Substitutions in a minibinder against D-ribose pyranase

The target is a D-ribose pyranase from the PVC group of bacteria, and the starting design is a helical minibinder of 68 residues. All structures and binding changes here come from a computational model that assesses predicted interfaces, and none is measured.

Target sequence: MKEIGMINGQIDSALNRQGHMDLMMVVDAGFPCPDHVELIDIAVAEGTPKILDVLAELNKYHSVEKIVMAQETSDHNPTYFQNATQAFGEGVEVEVIPHTEFKVRSHKVKTIIRTGDFTAWGNVMLVSGAGDRWQIEKP

Starting design: SGMNMYEIERRFDEFWDIGENDPGISVDEIVDILLALLEVLKQNPGMSRDELWQAFQNVLAEFKRQKQ

This is the structural model for those sequences.
């Protein structure tokens, strides 16, 4: 059986469909997911899985160039905010916007992964990056 | 004075529904209309519910004029 890589088949498929600059989200248990956006629902119970655990797994396989989070997260959950913005390492741009704007923008993402996380305003929007593995003959 | 965050969210959910039920407006266009409305609200943070509704109608009307 598959013992290495992204073992969730729905998430693996969604990552394969993410092009450079495409959007995806990892959201808390209560986030209102738009009807027209692909939803990968992995919520099991309160706190299971946590958003930060999903981000750590995505970081093994997915290139992210920008993270978008709500101002309310930074204001009310600053330790969680710091951990989430660091999930993809150094050099990732961080954009902070009001939660109302975050909800409006969520209608443009390709895929939402719903977790069991109860961190208020903990939602994370990811802008798919192009890492340093791409071939450029004349940089 | 003005609306709290939850009242603003409720109003924006209603505005989304209006745009979604308008066959002349795409999803991308609804997003652009609501982002423009958020900018109006940012510049006028003390807006009442009725003032926000009027601002939505004005942004929507201006969008439709420019589209023609």
């Amino acid at each position: 059986m598959k013992e290495i890589g992204m073992i969730n088949g729905q998430i693996d498929s969604a990552l394969n469909r993410q092009g450079h600059m495409d959007l995806m989200m990892v959201v808390d248990a209560g986030f209102p997911c738009p009807d027209h956006v692909e939803l990968i629902d992995i919520a099991v119970a309160e706190g299971t899985p946590k958003i930060l655990d999903v981000l750590a797994e995505l970081n093994k396989y997915h290139s992210v160039e920008k993270i978008v989070m709500a101002q309310e997260t930074s204001d009310h959950n600053p330790t969680y905010f710091q951990n989430a913005t660091q999930a993809f390492g150094e050099g990732v741009e961080v954009e902070v916007i009001p939660h109302t704007e975050f909800k409006v923008r969520s209608h443009k993402v390709k895929t939402i992964i719903r977790t069991g996380d109860f961190t208020a305003w903990g939602n994370v929007m990811l802008v798919s990056g192009a890492g340093d593995r791409w071939q450029i003959e004349k940089p | 004075s003005g609306m709290n965050m939850y009242e603003i969210e409720r109003r924006f959910d209603e505005f989304w529904d209006i745009g979604e039920n308008d066959p002349g407006i795409s999803v991308d266009e609804i997003v652009d209309i609501l982002l423009a409305l958020l900018e109006v609200l940012k510049q006028n943070p003390g807006m009442s519910r009725d003032e926000l509704w009027q601002a939505f109608q004005n942004v929507l009307a201006e969008f439709k004029r420019q589209k023609q």

The binder lays its first two helices against the target, mainly along the helix running from His99 to Lys108. From binder helix 1, Ile8 and Phe12 rest on target Thr100, Asp13 forms a salt bridge with Lys103, Trp16 lies against His107, and Met5 reaches Glu72 and Trp121. From binder helix 2, Val27 meets target His36, while Val31, Leu34 and Leu35 gather around Val104. Val31 also touches target Lys108, Leu35 touches Glu101, and binder Leu38 covers Thr100 and Glu101. Each mutant is compared with the parent, meaning the best design so far.

The first mutant, E9T in helix 1, leaves predicted affinity about the same. Binder Glu9 only grazes target His99, Thr100 and Lys103, whereas threonine makes a hydrogen bond to Thr100 and leans on Lys103. These contacts from a neutral side chain apparently bring no net gain, and the starting design remains the parent.

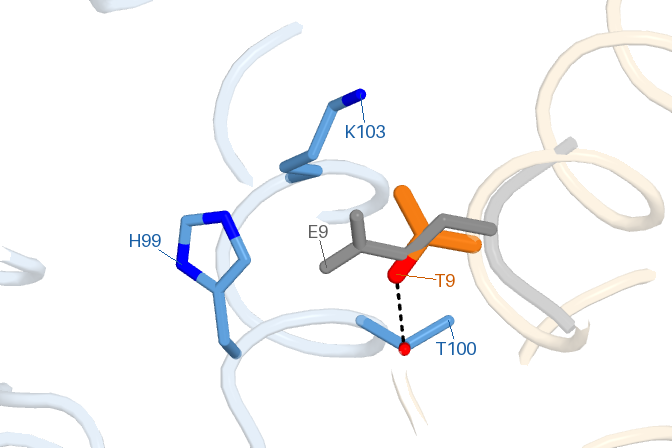
E9T beside target His99, Thr100 and Lys103, with the old side chain gray, the new one orange and target residues blue. Each close-up shows one of several predicted models, with close polar atoms joined by dashes; a bond that most other predictions lack is treated as absent in the text.

V27T, in helix 2, is also predicted to be neutral and is not kept. Valine and threonine both sit against target His36. They have nearly the same branched shape, which suggests that this contact tolerates a hydroxyl in place of a methyl group.

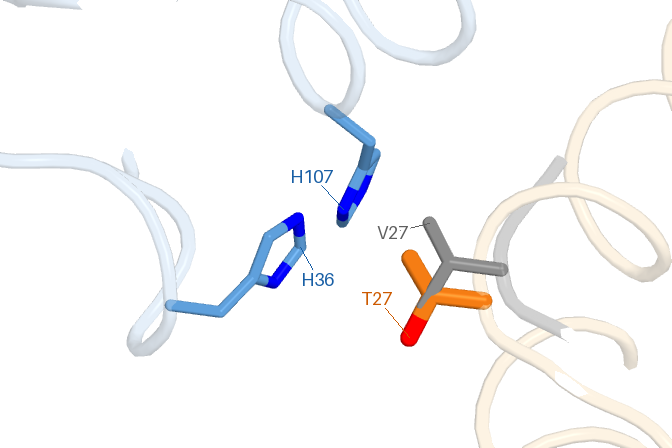
V27T with target His36 and His107.

For F12Q, L34I, L35W and L38N together, the predicted effect is negative. In the parent these residues form a hydrophobic surface over target Thr100, Glu101 and Val104. The mutant cannot be placed reliably on the target, so its contacts are unknown. The polar amides may weaken the packing, and tryptophan or isoleucine may fit poorly, but their effects cannot be separated. The parent stays.

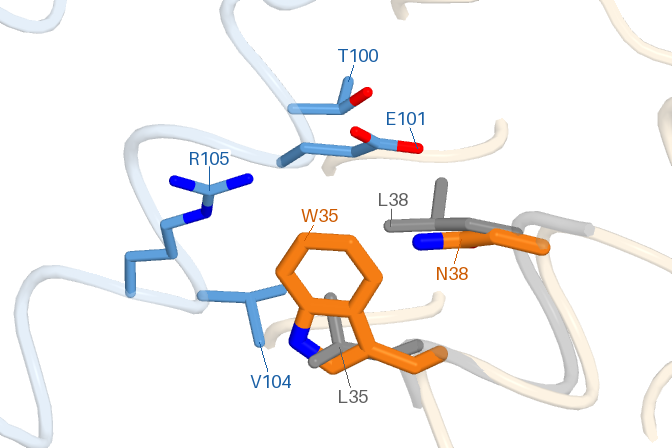
L35W and L38N with target Thr100, Glu101, Val104 and Arg105.

L38R alone is expected to reduce affinity and is dropped. Binder Leu38 lies across target Thr100 and Glu101. Arginine could in principle pair with that glutamate, but the model finds no dependable binding arrangement. A likely reading is that this spot favors compact nonpolar packing against the carbon atoms of those side chains, despite the nearby charge.

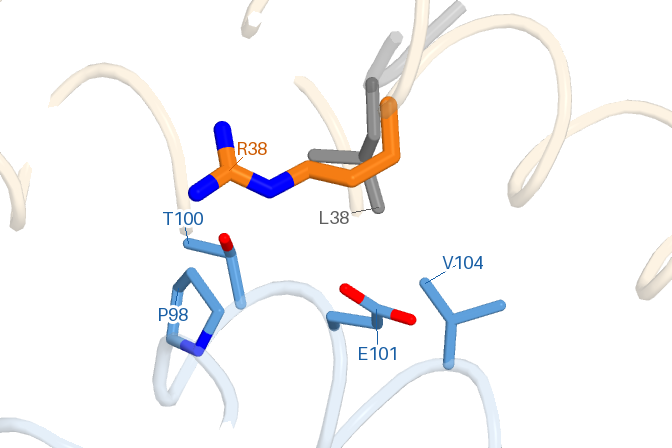
L38R with target Pro98, Thr100, Glu101 and Val104.

E9D is expected to enhance affinity, and this mutant becomes the parent. Where glutamate makes only glancing contact, aspartate forms a hydrogen bond to target Thr100 and a salt bridge with Lys103. It combines the hydrogen bond seen for threonine with a negative charge. Being one methylene shorter than glutamate, it probably holds its carboxylate at a suitable distance from both partners, with less flexibility to lose on binding.

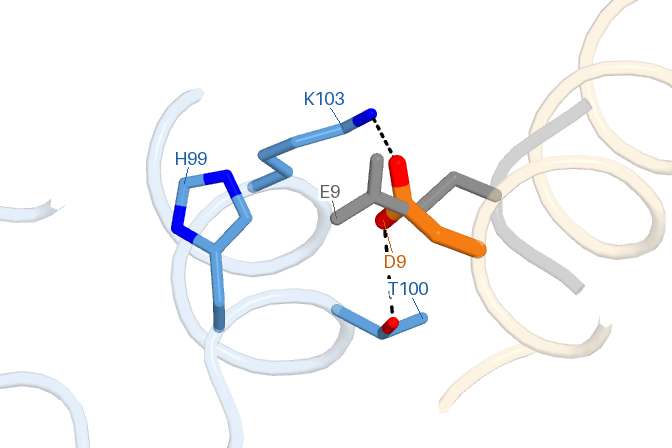
E9D with target His99, Thr100 and Lys103.

The combination of V31A, D32N, L34I and K42L has a strongly negative predicted effect and is discarded. In the parent, Val31 touches target Val104 and Lys108, Asp32 pairs with Lys108, Leu34 rests on Val104, and Lys42 has no lasting partner on the target. The mutant's placement is uncertain. Thinner packing around Val104 and loss of the charge facing Lys108 are both plausible causes.

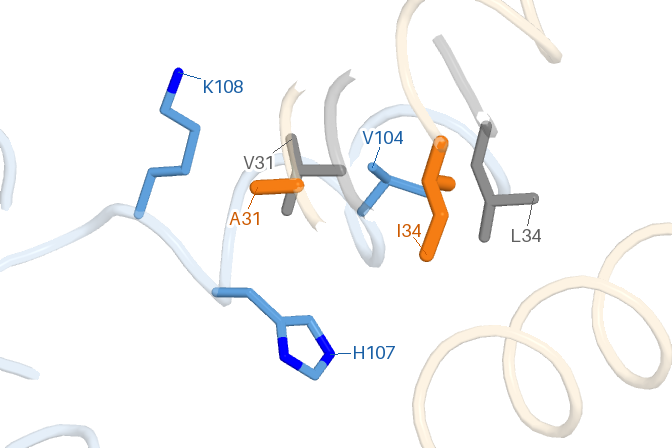
V31A and L34I with target Val104, His107 and Lys108.

With L35V, affinity is expected to fall, so leucine stays. In the current parent, Leu35 lies against target Val104 and Arg105, while valine only brushes Val104. Both side chains are hydrophobic, so the difference seems to be reach: valine is too short to fill the space between the helices.

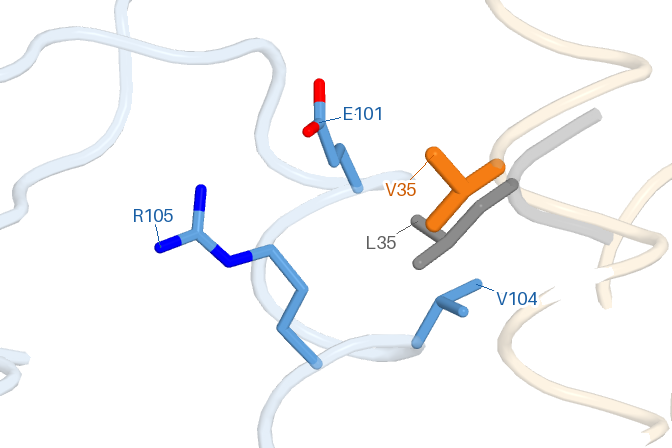
L35V with target Glu101, Val104 and Arg105.

A mutant carrying M5N, V31L and K42R is expected to reduce affinity sharply and is not kept. The parent's Met5 lies on target Glu72 and Trp121, its Val31 meets Val104 and Lys108, and its Lys42 holds no stable contact. No trustworthy complex emerges for the mutant. Asparagine may be too short and polar to replace methionine against an aromatic ring, and leucine may crowd the valine's site, but neither is tested alone.

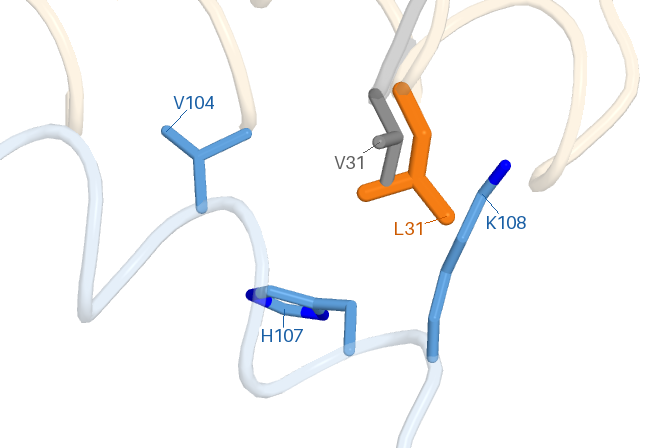
V31L with target Val104, His107 and Lys108.

K42R by itself makes no appreciable difference to predicted affinity, and the parent is unchanged. Neither lysine nor arginine engages the target consistently. This suggests that the preceding loss comes from M5N, V31L or both.

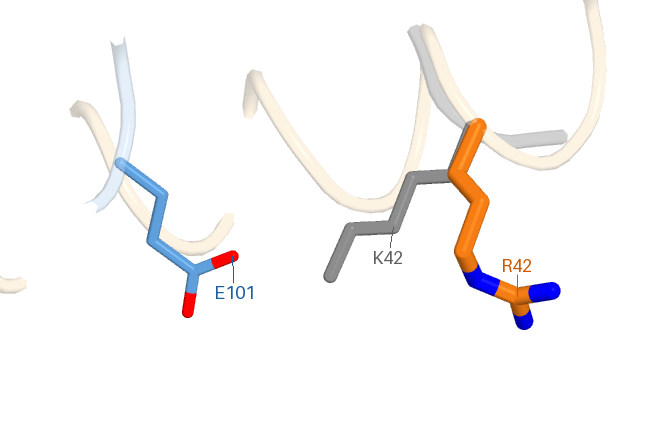
K42R with target Glu101.

The predicted effect of D9E, S26N and N58D together is negative, and the set is dropped. Binder positions 26 and 58 have no settled target contact before or after. Glu9 here lies along target Lys103 and keeps the salt bridge, but its hydrogen bond goes to His99 instead of Thr100. Since D9E undoes the earlier gain from E9D, it is the likeliest cause. A salt bridge without the Thr100 hydrogen bond seems to offer less than the two together.

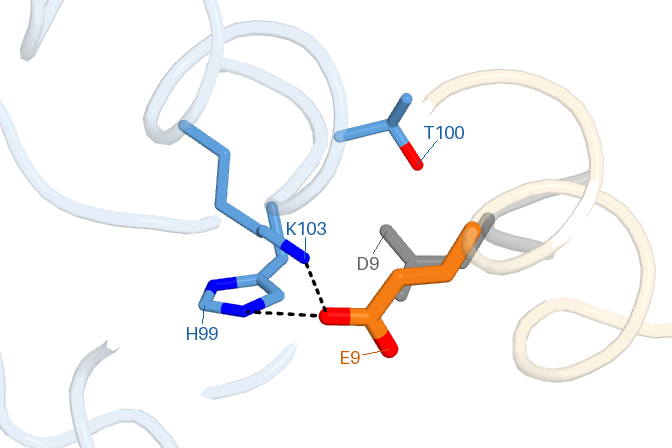
D9E with target His99, Thr100 and Lys103.

Combining V27I, R49Q and N58D is expected to enhance affinity, and all three pass into the new parent. Binder Val27 only skims target His36 and His107 in the outgoing parent, whereas isoleucine, one carbon larger, settles against His36. Positions 49 and 58, in helix 3, make no regular target contact in either design. Fuller packing on His36 is a reasonable explanation, though the other substitutions make the binder more negative and may also contribute.

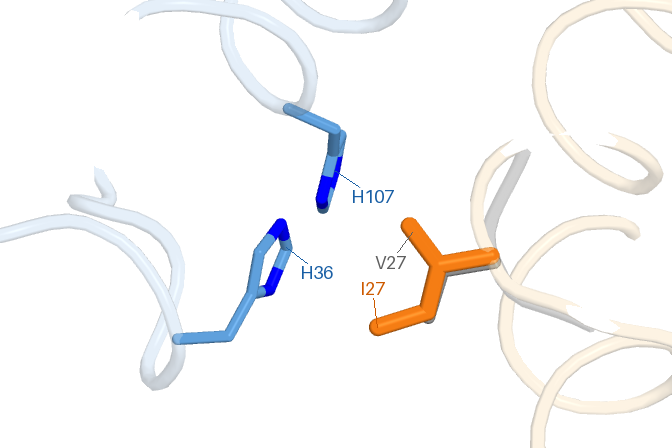
V27I with target His36 and His107.

D13L brings a large predicted loss of affinity and is rejected. Binder Asp13 forms a salt bridge with target Lys103, and leucine finds no lasting contact to replace it. Lys103 thus appears to favor a carboxylate at both 9 and 13, one helical turn apart, and added hydrophobicity does not compensate at this polar site.

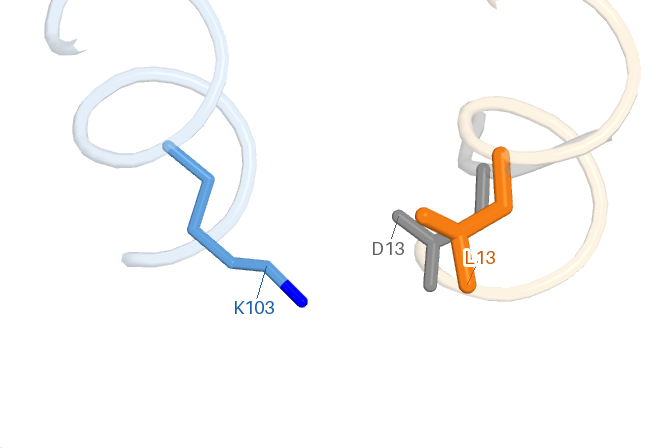
D13L with target Lys103.

For G19L the predicted effect is positive, making this mutant the parent. Neither glycine nor leucine holds a contact with the target, so the interface does not explain the gain. Leucine favors helical structure much more than glycine does, and it may steady helix 1, which carries Asp9, Asp13 and Trp16.

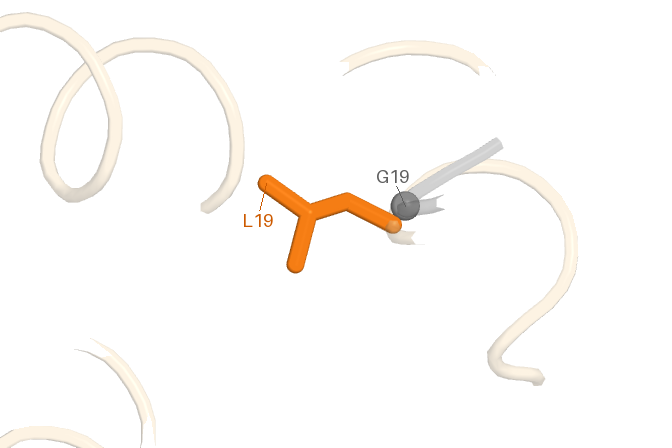
G19L, with no target residue close enough to be drawn.

Together, D9Y, D13Q, I27G and V31W are expected to reduce affinity greatly, and none is retained. The parent uses these positions for the hydrogen bond to target Thr100, the salt bridges to Lys103, and packing on His36, Val104 and Lys108. The model cannot position the mutant with confidence. Removing both carboxylates fits the earlier signs that Lys103 matters, while glycine removes a packing side chain and tryptophan may overfill the valine's place. The share of each is unknown.

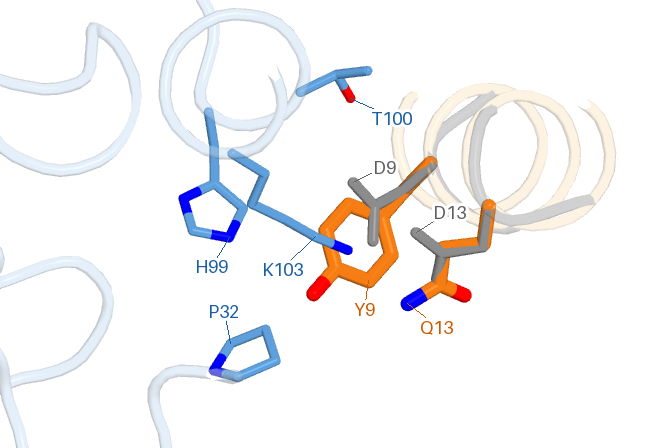
D9Y and D13Q, with the mutant laid onto the parent's pose, near target Pro32, His99, Thr100 and Lys103.

The mutant with I25L, I30R, S48T and F63H is expected to enhance affinity and becomes the parent. Binder positions 25 and 48 are in loops, 30 is in helix 2, and 63 is in helix 3. None has a persistent target contact before or after, so the contacts leave this result unexplained. An indirect effect on the binder's fold is possible, but no single substitution can be credited.

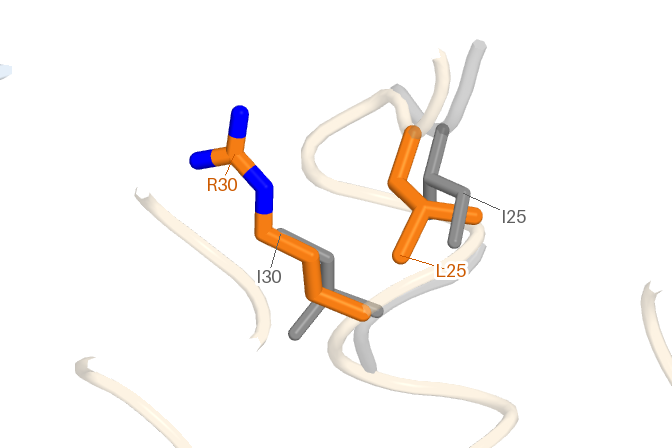
I25L and I30R, with no target residue near enough to be shown.

L34F has a strongly negative predicted effect and is not adopted. Binder Leu34 fits against target Val104, and with phenylalanine the binding geometry becomes uncertain. The larger, rigid ring probably cannot fit where Val31, Leu34 and Leu35 already close around the same small target side chain.

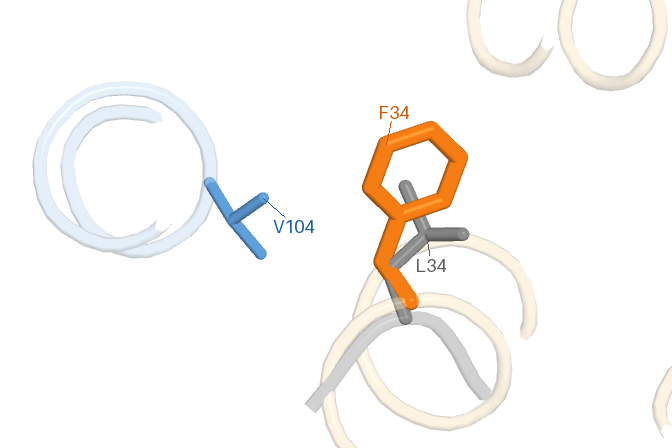
L34F with target Val104.

The best design overall carries E9D, G19L, I25L, V27I, I30R, S48T, R49Q, N58D and F63H. Its predicted binding is far better than that of the starting design, and its interface is modelled with confidence.

Final design: SGMNMYEIDRRFDEFWDILENDPGLSIDERVDILLALLEVLKQNPGMTQDELWQAFQDVLAEHKRQKQ

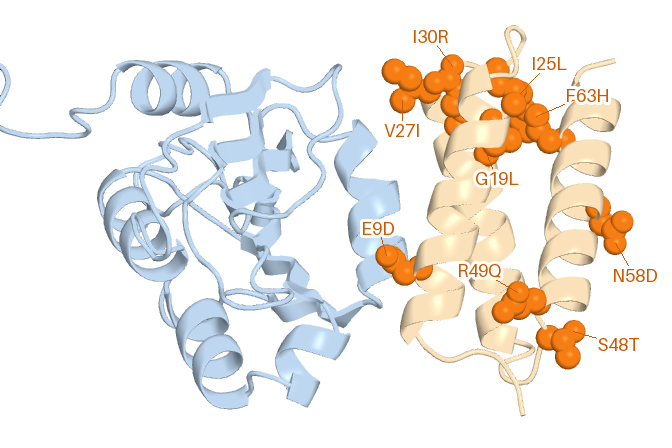
The final complex, with the target pale blue, the binder pale orange and side chains that differ from the start as orange spheres.

Against this target, the predictions favor a binder that pairs a short acidic patch with closely fitted hydrophobic packing. On binder helix 1, aspartate is the preferred residue of those tried at position 9, where it engages both target Thr100 and Lys103, and Asp13 pairs with the same lysine. Large nonpolar or aromatic side chains flank this patch in the final model: Met5 on target Glu72, His76 and Trp121, Tyr6 on Trp121, Phe12 on Thr100, and Trp16 on His107. None of these flanking residues is tested singly.

On binder helix 2, the predictions favor aliphatic side chains of matching size: Val31, Leu34 and Leu35 around target Val104, and Leu38 against Glu101. Position 27, facing target His36, is more tolerant, and the support for isoleucine there, like that for valine at 31, comes only from combined substitutions. Changes outside the interface, such as G19L, can also improve predicted affinity. The changes to avoid are removing the charge at 13, lengthening the acid at 9, placing a bulky ring at 34, shortening the side chain at 35, and putting a long charged residue at 38.